# Side-chain substitutions in an antibody Fv modelled against CobU

The target was CobU, a bifunctional adenosylcobalamin biosynthesis protein from Bacillaceae.

Target sequence: MTWVNSYDELLASPVNTMNGTVIIYGIEAVIQSFMNDDDPRKSFYKWLDQWLNWEKETAQSKLVLIGVDVGKGVVPIEKEKRNYRDLVGWCYQDVVKEATRVDIIWYGLNQQLK

Starting heavy (HC) and light (LC) chains, each numbered sequentially: VH: EVQLVESGGGLVQPGKSLKLSCEASGFTSNNKSSHWVRQAPGRGLESVAYINYAGSVIKYADAVKGRFTVSRDNAKNLLFLQMNILKSEDTAMYYCARYGSYITYWGQGTMVTVSS VL: DIQMTQSPSSLPASLGDRVTINCQASQDIYYAVNWYQQKPGKAPKLLIYYANDRADGVPSRFSGSGSGRDSSFTISSLESEDIGSYYCQQSYSSLFTFGPGTKLEIK

The predicted pose of the binder on its target:
């Protein structure tokens, strides 16, 4: 089992020797790293697709993505923070569409959404 | 230098079988999905078969299901297409191709002609 | 299966023209569309992947755009070596499918 904390290290793509369960924590930090790209949502999808293909191509592999909900609370006044919040929302929709299971965690309680 | 070389094409009568091979060289990793794509003379491109690196996921176009079998030998960097019960509509240039979410590397193709 | 359609099927154009080819998928494929050029008697050559990423060594006059079901491919200024057939291809599913092709001819 491999644990990747995106706040410590951003993995651009799977490493050829990876197998088993890979947990990528902090996917909102991955999304943030694309904010200066011409099309950040596409950049994130390209990143996601590399991991999805790794899961399809590698026997007995499993990908787990963990991200925080940045959409809670008051809409930010600053345009860049508002754009980031919107981008994370869009990227999360793309992840949910590809996922076989989605859970939301609230105060330590699990709610399976998919 | 990355190369894909198809072989095994030729003239064959309907109902007969033919086995195509594709030898890969120059790749730094064998961890790639592989594809067979064909093109009938004067026609467009048509995917025939997909096989992942492990050989655990295999897909076929409807037109060839039950007649064609894709396989691979990763130790020898070989990809195969066993074509059984060949029909005239299987006449095409057959290409092997490699890489994950898009096809980046193509062979030069091998011609299969199915004719009486 | 994901069906890919492509228009126009034949495209006569003059040197220096801006040329656009359109492609439509039967379902949402996000950015998973690629564009190939094929010269007569040759294997297809990848030009554009992930909707708008240019493959290595492909001239900047070639570009792509789009997402979801609709995408397009553009040559900003047509050159004589650009004669050939052009195909869109979805890479969303394991078994790829191609558009029927666009034959580009220079008058």
């Amino acid at each position: 089992m491999t644990w990747v904390n995106s706040y410590d290290e951003l993995l651009a793509s799977p490493v050829n020797t990876m197998n088993g369960t890979v947990i990528i924590y902090g996917i909102e930090a991955v999304i943030q790293s694309f904010m200066n790209d011409d099309d950040p949502r596409k950049s994130f999808y390209k990143w996601l697709d590399q991991w999805l293909n790794w899961e399809k191509e590698t026997a007995q592999s499993k990908l787990v993505l963990i991200g925080v909900d940045v959409g809670k609370g008051v809409v930010p006044i600053e345009k860049e923070k508002r754009n980031y919040r919107d981008l994370v929302g869009w990227c999360y929709q793309d992840v949910v569409k590809e996922a076989t299971r989605v859970d939301i965690i609230w105060y330590g309680l699990n709610q399976q959404l998919k | 230098e990355v190369q894909l070389v198809e072989s095994g094409g030729g003239l064959v009568q309907p109902g007969k079988s033919l086995k195509l091979s594709c030898e890969a060289s120059g790749f730094t990793s064998n961890n790639k999905s592989s594809h067979w794509v064909r093109q009938a003379p004067g026609r467009g491109l048509e995917s025939v078969a997909y096989i992942n690196y492990a050989g655990s996921v295999i897909k076929y176009a409807d037109a060839v299901k039950g007649r064609f079998t894709v396989s691979r030998d990763n130790a020898k960097n070989l990809l195969f297409l066993q074509m059984n019960i060949l029909k005239s509509e299987d006449t095409a240039m057959y290409y092997c191709a490699r890489y994950g979410s898009y096809i980046t590397y193509w062979g030069q193709g091998t011609m299969v002609t199915v004719s009486s | 299966d994901i069906q890919m359609t492509q228009s126009p099927s034949s495209l006569p154009a003059s040197l220096g023209d801006r040329v656009t080819i359109n492609c439509q998928a039967s379902q949402d494929i996000y950015y998973a569309v690629n564009w190939y050029q094929q010269k007569p008697g040759k294997a297809p050559k990848l030009l554009i992947y992930y909707a708008n990423d240019r493959a290595d060594g492909v001239p900047s006059r070639f570009s792509g755009s789009g997402s979801g079901r609709d995408s397009s491919f553009t040559i900003s200024s047509l050159e004589s070596e650009d004669i050939g057939s052009y195909y869109c291809q979805q890479s969303y599913s394991s078994l790829f499918t191609f558009g029927p092709g666009t034959k580009l001819e220079i008058k």

All structures, and all judgements of whether binding rose, fell or held, were computed rather than measured.

## The CDR loops facing the target's helices

The first step combined HC S29F in CDR-H1 with LC D53Q in CDR-L2. HC S29 had only grazed target N16, whereas LC D53 formed salt bridges with target K42 and K46. The variant was likely a poorer binder than the starting design, which remained the current lead. It could not be placed confidently on the target. Neutral glutamine cannot form salt bridges, a plausible cost, although the phenylalanine may also have contributed.

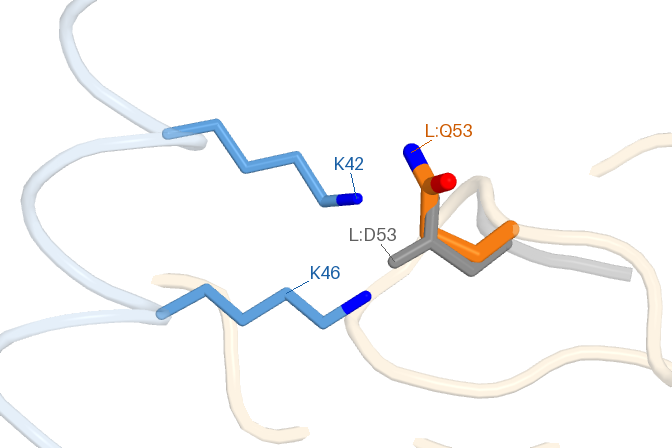
LC D53Q overlaid on the earlier pose beside target K42 and K46, with the old side chain gray, the new one orange and target residues blue. The close-ups each come from a single predicted structure, whose polar contacts are dashed; the description keeps to bonds found in a majority of the models.

Next came HC Y53R in CDR-H2 and LC Y30R in CDR-L1. HC Y53 had a backbone hydrogen bond to target E57, while LC Y30 lay against target Y45, D94 and K97 and hydrogen-bonded to the lysine. Predicted binding was about level, and the current lead was retained. HC R53 hydrogen-bonded to target T58. LC R30 bonded to target Y45 and formed a salt bridge with E98, but brought its positive charge close to K97, so gains and costs may have cancelled.

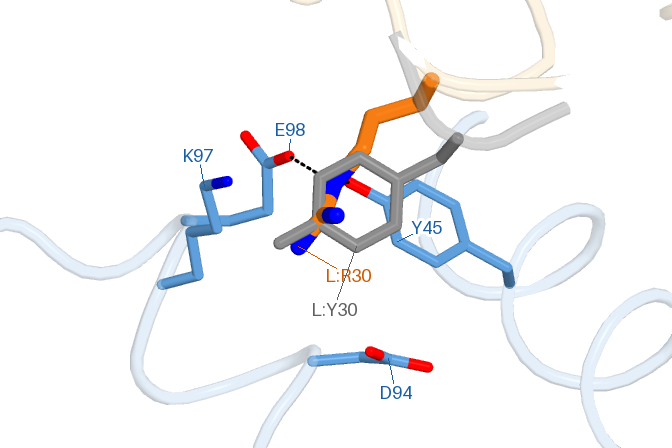
LC Y30R with target Y45, D94, K97 and E98.

HC Y102F in CDR-H3 and LC A32L in CDR-L1 replaced two residues with no persistent target contact. This variant was predicted to outperform the current lead, and both substitutions were carried forward. HC F102 rested on target K46 and Q50, LC L32 met target Y45 and D49, and HC N31 gained a hydrogen bond to the backbone of target N16. Burying more nonpolar surface probably helped, though neither substitution could be credited alone.

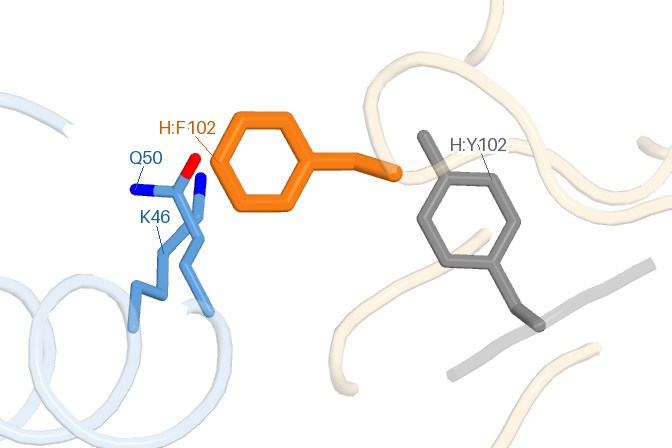
HC Y102F with target K46 and Q50, the old binder overlaid on the new pose.

HC N31Y and LC Y31F then altered the first CDR of each chain. HC N31 held its new bond to target N16, and LC Y31 lay against target K42 and Y45. The complex was predicted to be much less stable, and the pair was dropped. No reliable pose emerged. The heavy-chain ring may have fitted poorly, or the light-chain hydroxyl may have mattered more than its contacts suggested.

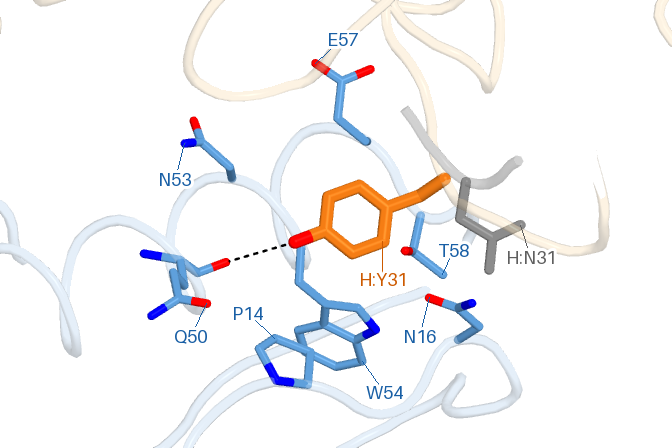
HC N31Y amid target residues including N16, W54, E57 and T58.

## Positions in and around CDR-L2 and CDR-H2

The following step paired LC N52R in CDR-L2 with LC S94G in CDR-L3. The asparagine had hydrogen-bonded to target K42, and the serine only brushed target K56. The result was likely a far poorer binder than the current lead and was discarded. Its position on the target was uncertain. Arginine beside K42 could have been repelled, while glycine could have loosened CDR-L3.

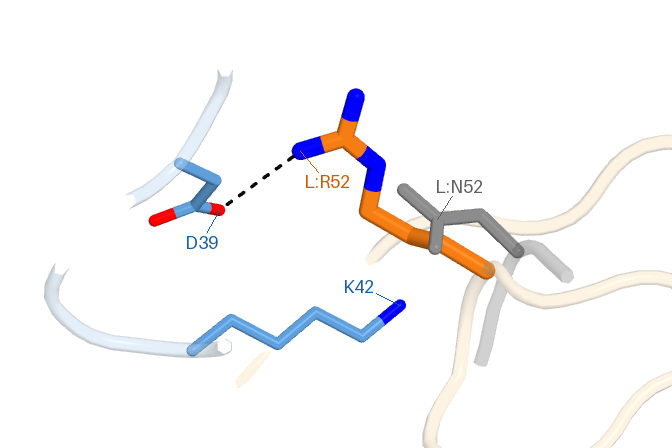
LC N52R near target D39 and K42.

HC N52Y, made alone, replaced a CDR-H2 residue that hydrogen-bonded to the backbone of target K56 and lay against E57. Predicted binding fell sharply, so the asparagine stayed. Although no dependable pose was obtained, the loss was attributable to this one substitution. A compact amide can approach a backbone closely, and the bulky ring probably could not reproduce that geometry.

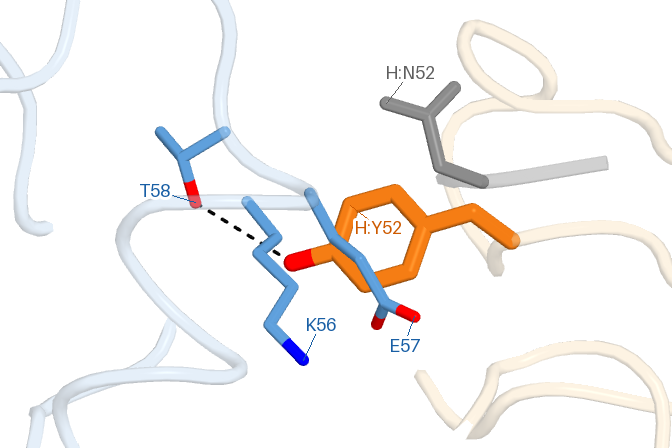
HC N52Y with target K56, E57 and T58.

HC Y50P and LC Y50S removed a tyrosine from each chain. HC Y50 had marginal contact with target K56 and E57. LC Y50 had a backbone hydrogen bond to target K42, lay across K46 and D49, and also hydrogen-bonded to D49. This variant was predicted to underperform the current lead by a wide margin and was set aside. Its binding mode was unresolved. Serine was presumably too short to replace the ring, and proline may have distorted the heavy chain.

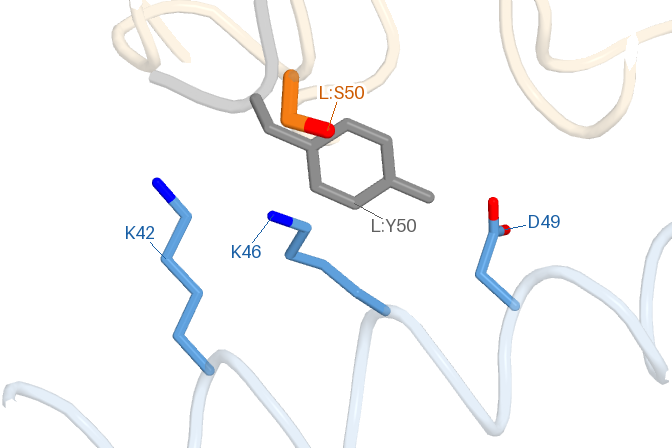
LC Y50S with target K42, K46 and D49.

## CDR-H1, CDR-L1 and their neighbours

HC S29F returned, now with HC F102D. In the current lead, HC S29 hydrogen-bonded to target N16, and HC F102 rested on target K46 and Q50. The modelled complex was less stable, and neither substitution was kept. Neither new residue maintained a contact, and hydrogen bonds from HC N31, S33 and N52 to target N16, E57 and K56, respectively, disappeared. The heavy chain's hold thus seemed to weaken beyond the substituted sites.

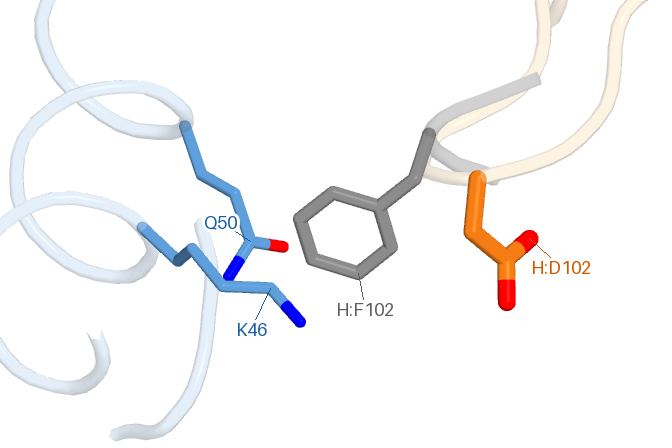
HC F102D with target K46 and Q50.

LC Y30P was then combined with LC Y50N. The first tyrosine had lain against target Y45 and K97, and the second engaged target K42, K46 and D49. The variant was likely a much poorer binder, leaving the current lead unchanged. No trustworthy pose was found. Both replacements for LC Y50 had now been smaller and had accompanied large predicted losses, suggesting a need for the ring, but each had been paired with a proline.

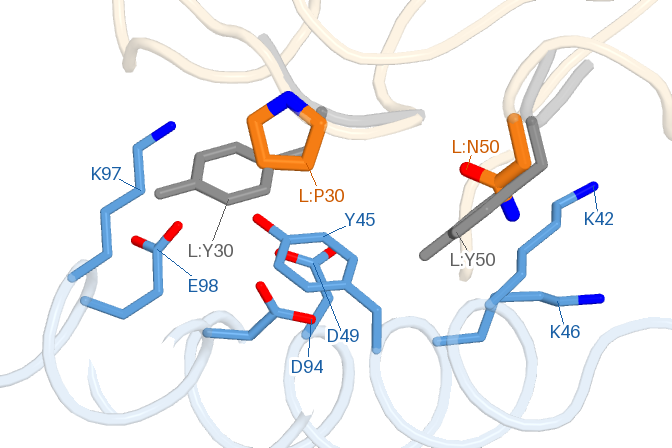
LC Y50N and LC Y30P with target residues including K42, Y45, K46, D49 and K97.

HC N31R and LC Y30F revisited the asparagine bonded to the backbone of target N16 and the tyrosine on target Y45 and K97. Predicted binding rose, and this variant became the current lead. HC R31 preserved the backbone bond and also packed against N16, while LC F30 touched target Y45, D94, K97 and E98. An uncharged ring plausibly suited this mixed patch by covering tyrosine and the aliphatic parts of charged side chains, although the gain belonged to the pair.

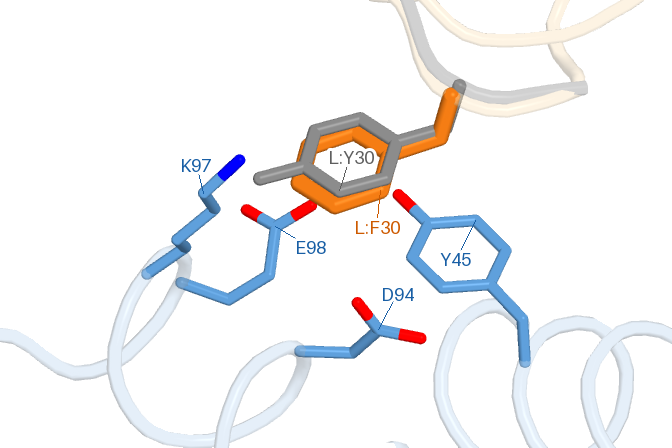
LC Y30F with target Y45, D94, K97 and E98.

LC F30R and LC Y92M replaced that ring and a CDR-L3 tyrosine that lay against and hydrogen-bonded to target E98. The variant was predicted to fall far short of the current lead and was rejected. LC R30 formed salt bridges with target D49 and E98, and the heavy chain gained hydrogen bonds. However, LC M92 merely skimmed target K56, LC Y31 and L32 left target Y45, and LC L32 also left D49. Because LC R30 had earlier appeared in a variant of unchanged standing, the likelier cause was the loss of LC Y92, or of both rings together.

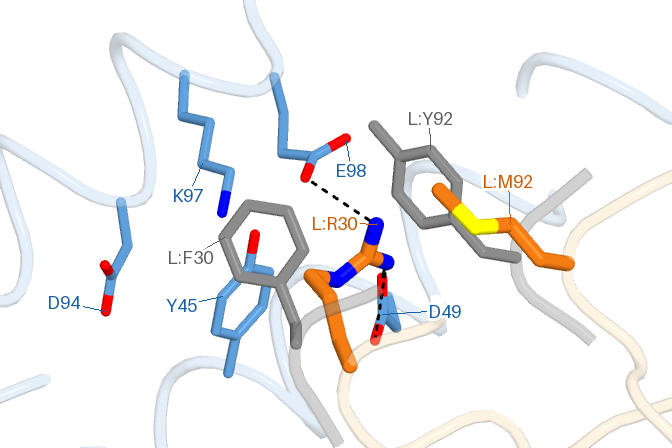
LC F30R and LC Y92M with target Y45, D49, D94, K97 and E98.

Two charge reversals followed, HC R31D and LC D53K. The arginine had engaged target N16, and the aspartate had bridged target K42 and K46. The complex was computed to be far less stable, and the current lead stood. The pose could not be established. Lysine facing two target lysines would be expected to repel them, and an aspartate side chain ordinarily cannot donate hydrogen bonds as arginine does.

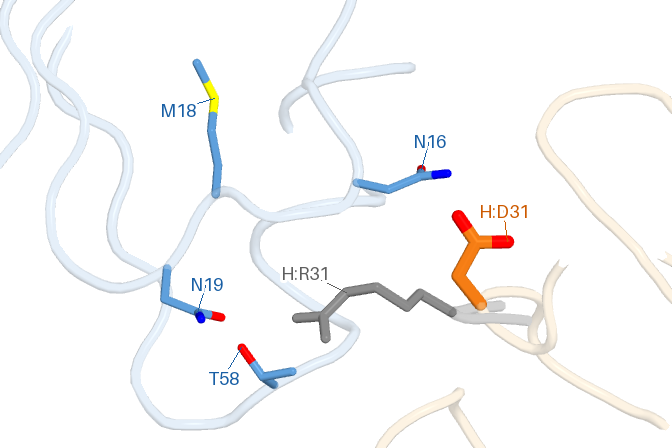
HC R31D overlaid on the earlier pose, near target N16, M18, N19 and T58.

## CDR-H3 and the first CDR loops

HC Y99D, a single substitution in CDR-H3, replaced a tyrosine in only glancing contact with target D49 and N53. The variant was likely a better binder and became the current lead. HC D99 itself made no lasting contact. Instead, HC R31 now bonded to the backbone of target W54 and lay against W54 and E57, while HC F102 lost its contacts and LC F30 left target E98. Removing the ring may have let the heavy chain settle differently, but the contacts did not clearly explain the gain.

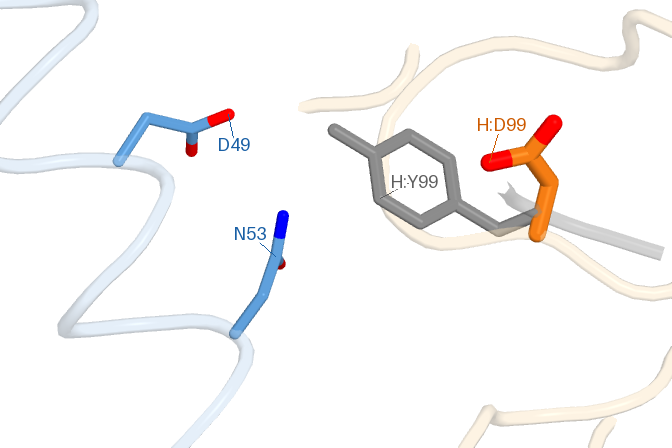
HC Y99D with target D49 and N53.

HC S33Q and LC Y31W enlarged two first-loop residues. The serine had backbone and side-chain hydrogen bonds to target E57, and the tyrosine lay on target K42 and Y45. Predicted binding declined, and the pair was not adopted. LC W31 additionally reached target R41, while HC Q33 bonded to target N53 and packed against K56 and E57. The serine's bonds to E57 were lost, however, as was the hold of HC R31 on target W54, and these losses probably outweighed the additions.

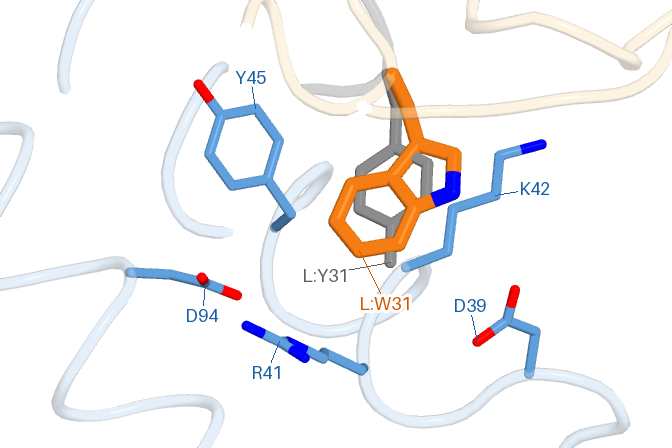
LC Y31W with target D39, R41, K42, Y45 and D94.

HC S29I and LC Y31R replaced the serine bonded to target N16 and the same light-chain tyrosine. The variant was predicted to underperform the current lead greatly and was discarded. It yielded no credible pose. Isoleucine lacks a hydrogen-bonding side chain, and arginine may have been repelled by target R41 and K42.

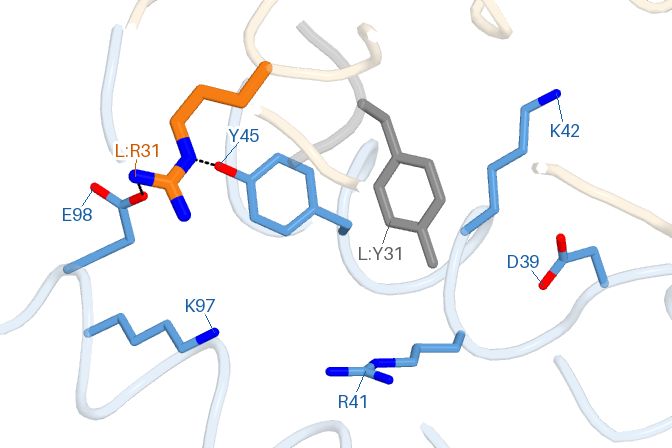
LC Y31R with target residues including R41, K42 and Y45.

## The interface as a whole

The best design overall carried HC N31R, Y99D and Y102F with LC Y30F and A32L. It was predicted to bind far better than the starting design, through a confidently modelled interface.

Final sequences: VH: EVQLVESGGGLVQPGKSLKLSCEASGFTSNRKSSHWVRQAPGRGLESVAYINYAGSVIKYADAVKGRFTVSRDNAKNLLFLQMNILKSEDTAMYYCARDGSFITYWGQGTMVTVSS VL: DIQMTQSPSSLPASLGDRVTINCQASQDIFYLVNWYQQKPGKAPKLLIYYANDRADGVPSRFSGSGSGRDSSFTISSLESEDIGSYYCQQSYSSLFTFGPGTKLEIK

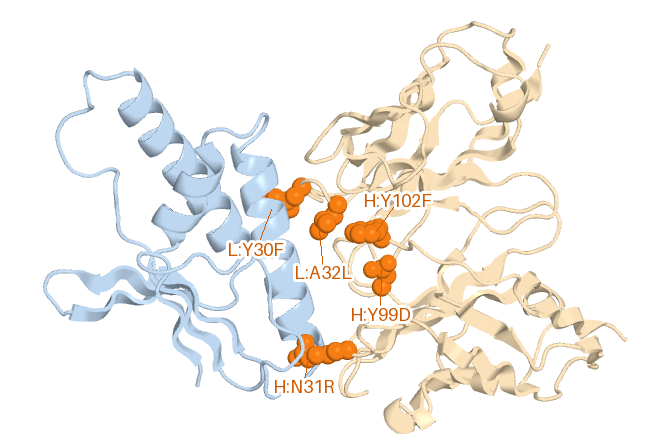
The final complex, with the target pale blue, the binder pale orange and side chains differing from the start as orange spheres.

On the light chain, the predictions favored a largely aromatic surface over the target's helices. LC F30, Y31 and L32 surrounded target Y45, LC Y50 spanned target K42, K46 and D49, and LC Y92 covered target E98. Acidic LC D28 and D53 complemented target K97 and the K42/K46 pair, respectively, while neutral LC N52 bonded to K42.

On the heavy chain, they favored compact hydrogen-bonding residues, with HC S29 at target N16, HC S33 and N52 around target K56 and E57, and HC S101 at target D49 and N53. HC Y53 and A54 added backbone bonds to E57, and the long HC R31 reached target W54, E57 and S61. Aspartate was preferred to tyrosine at HC position 99 despite making no steady contact.

The predictions argued against positive charge near target K42 and K46, small replacements for LC Y50, any tested replacement for LC Y31, and added bulk at HC positions 29, 33 and 52. Of these cautions, only HC N52Y was isolated, and the others rested on paired substitutions.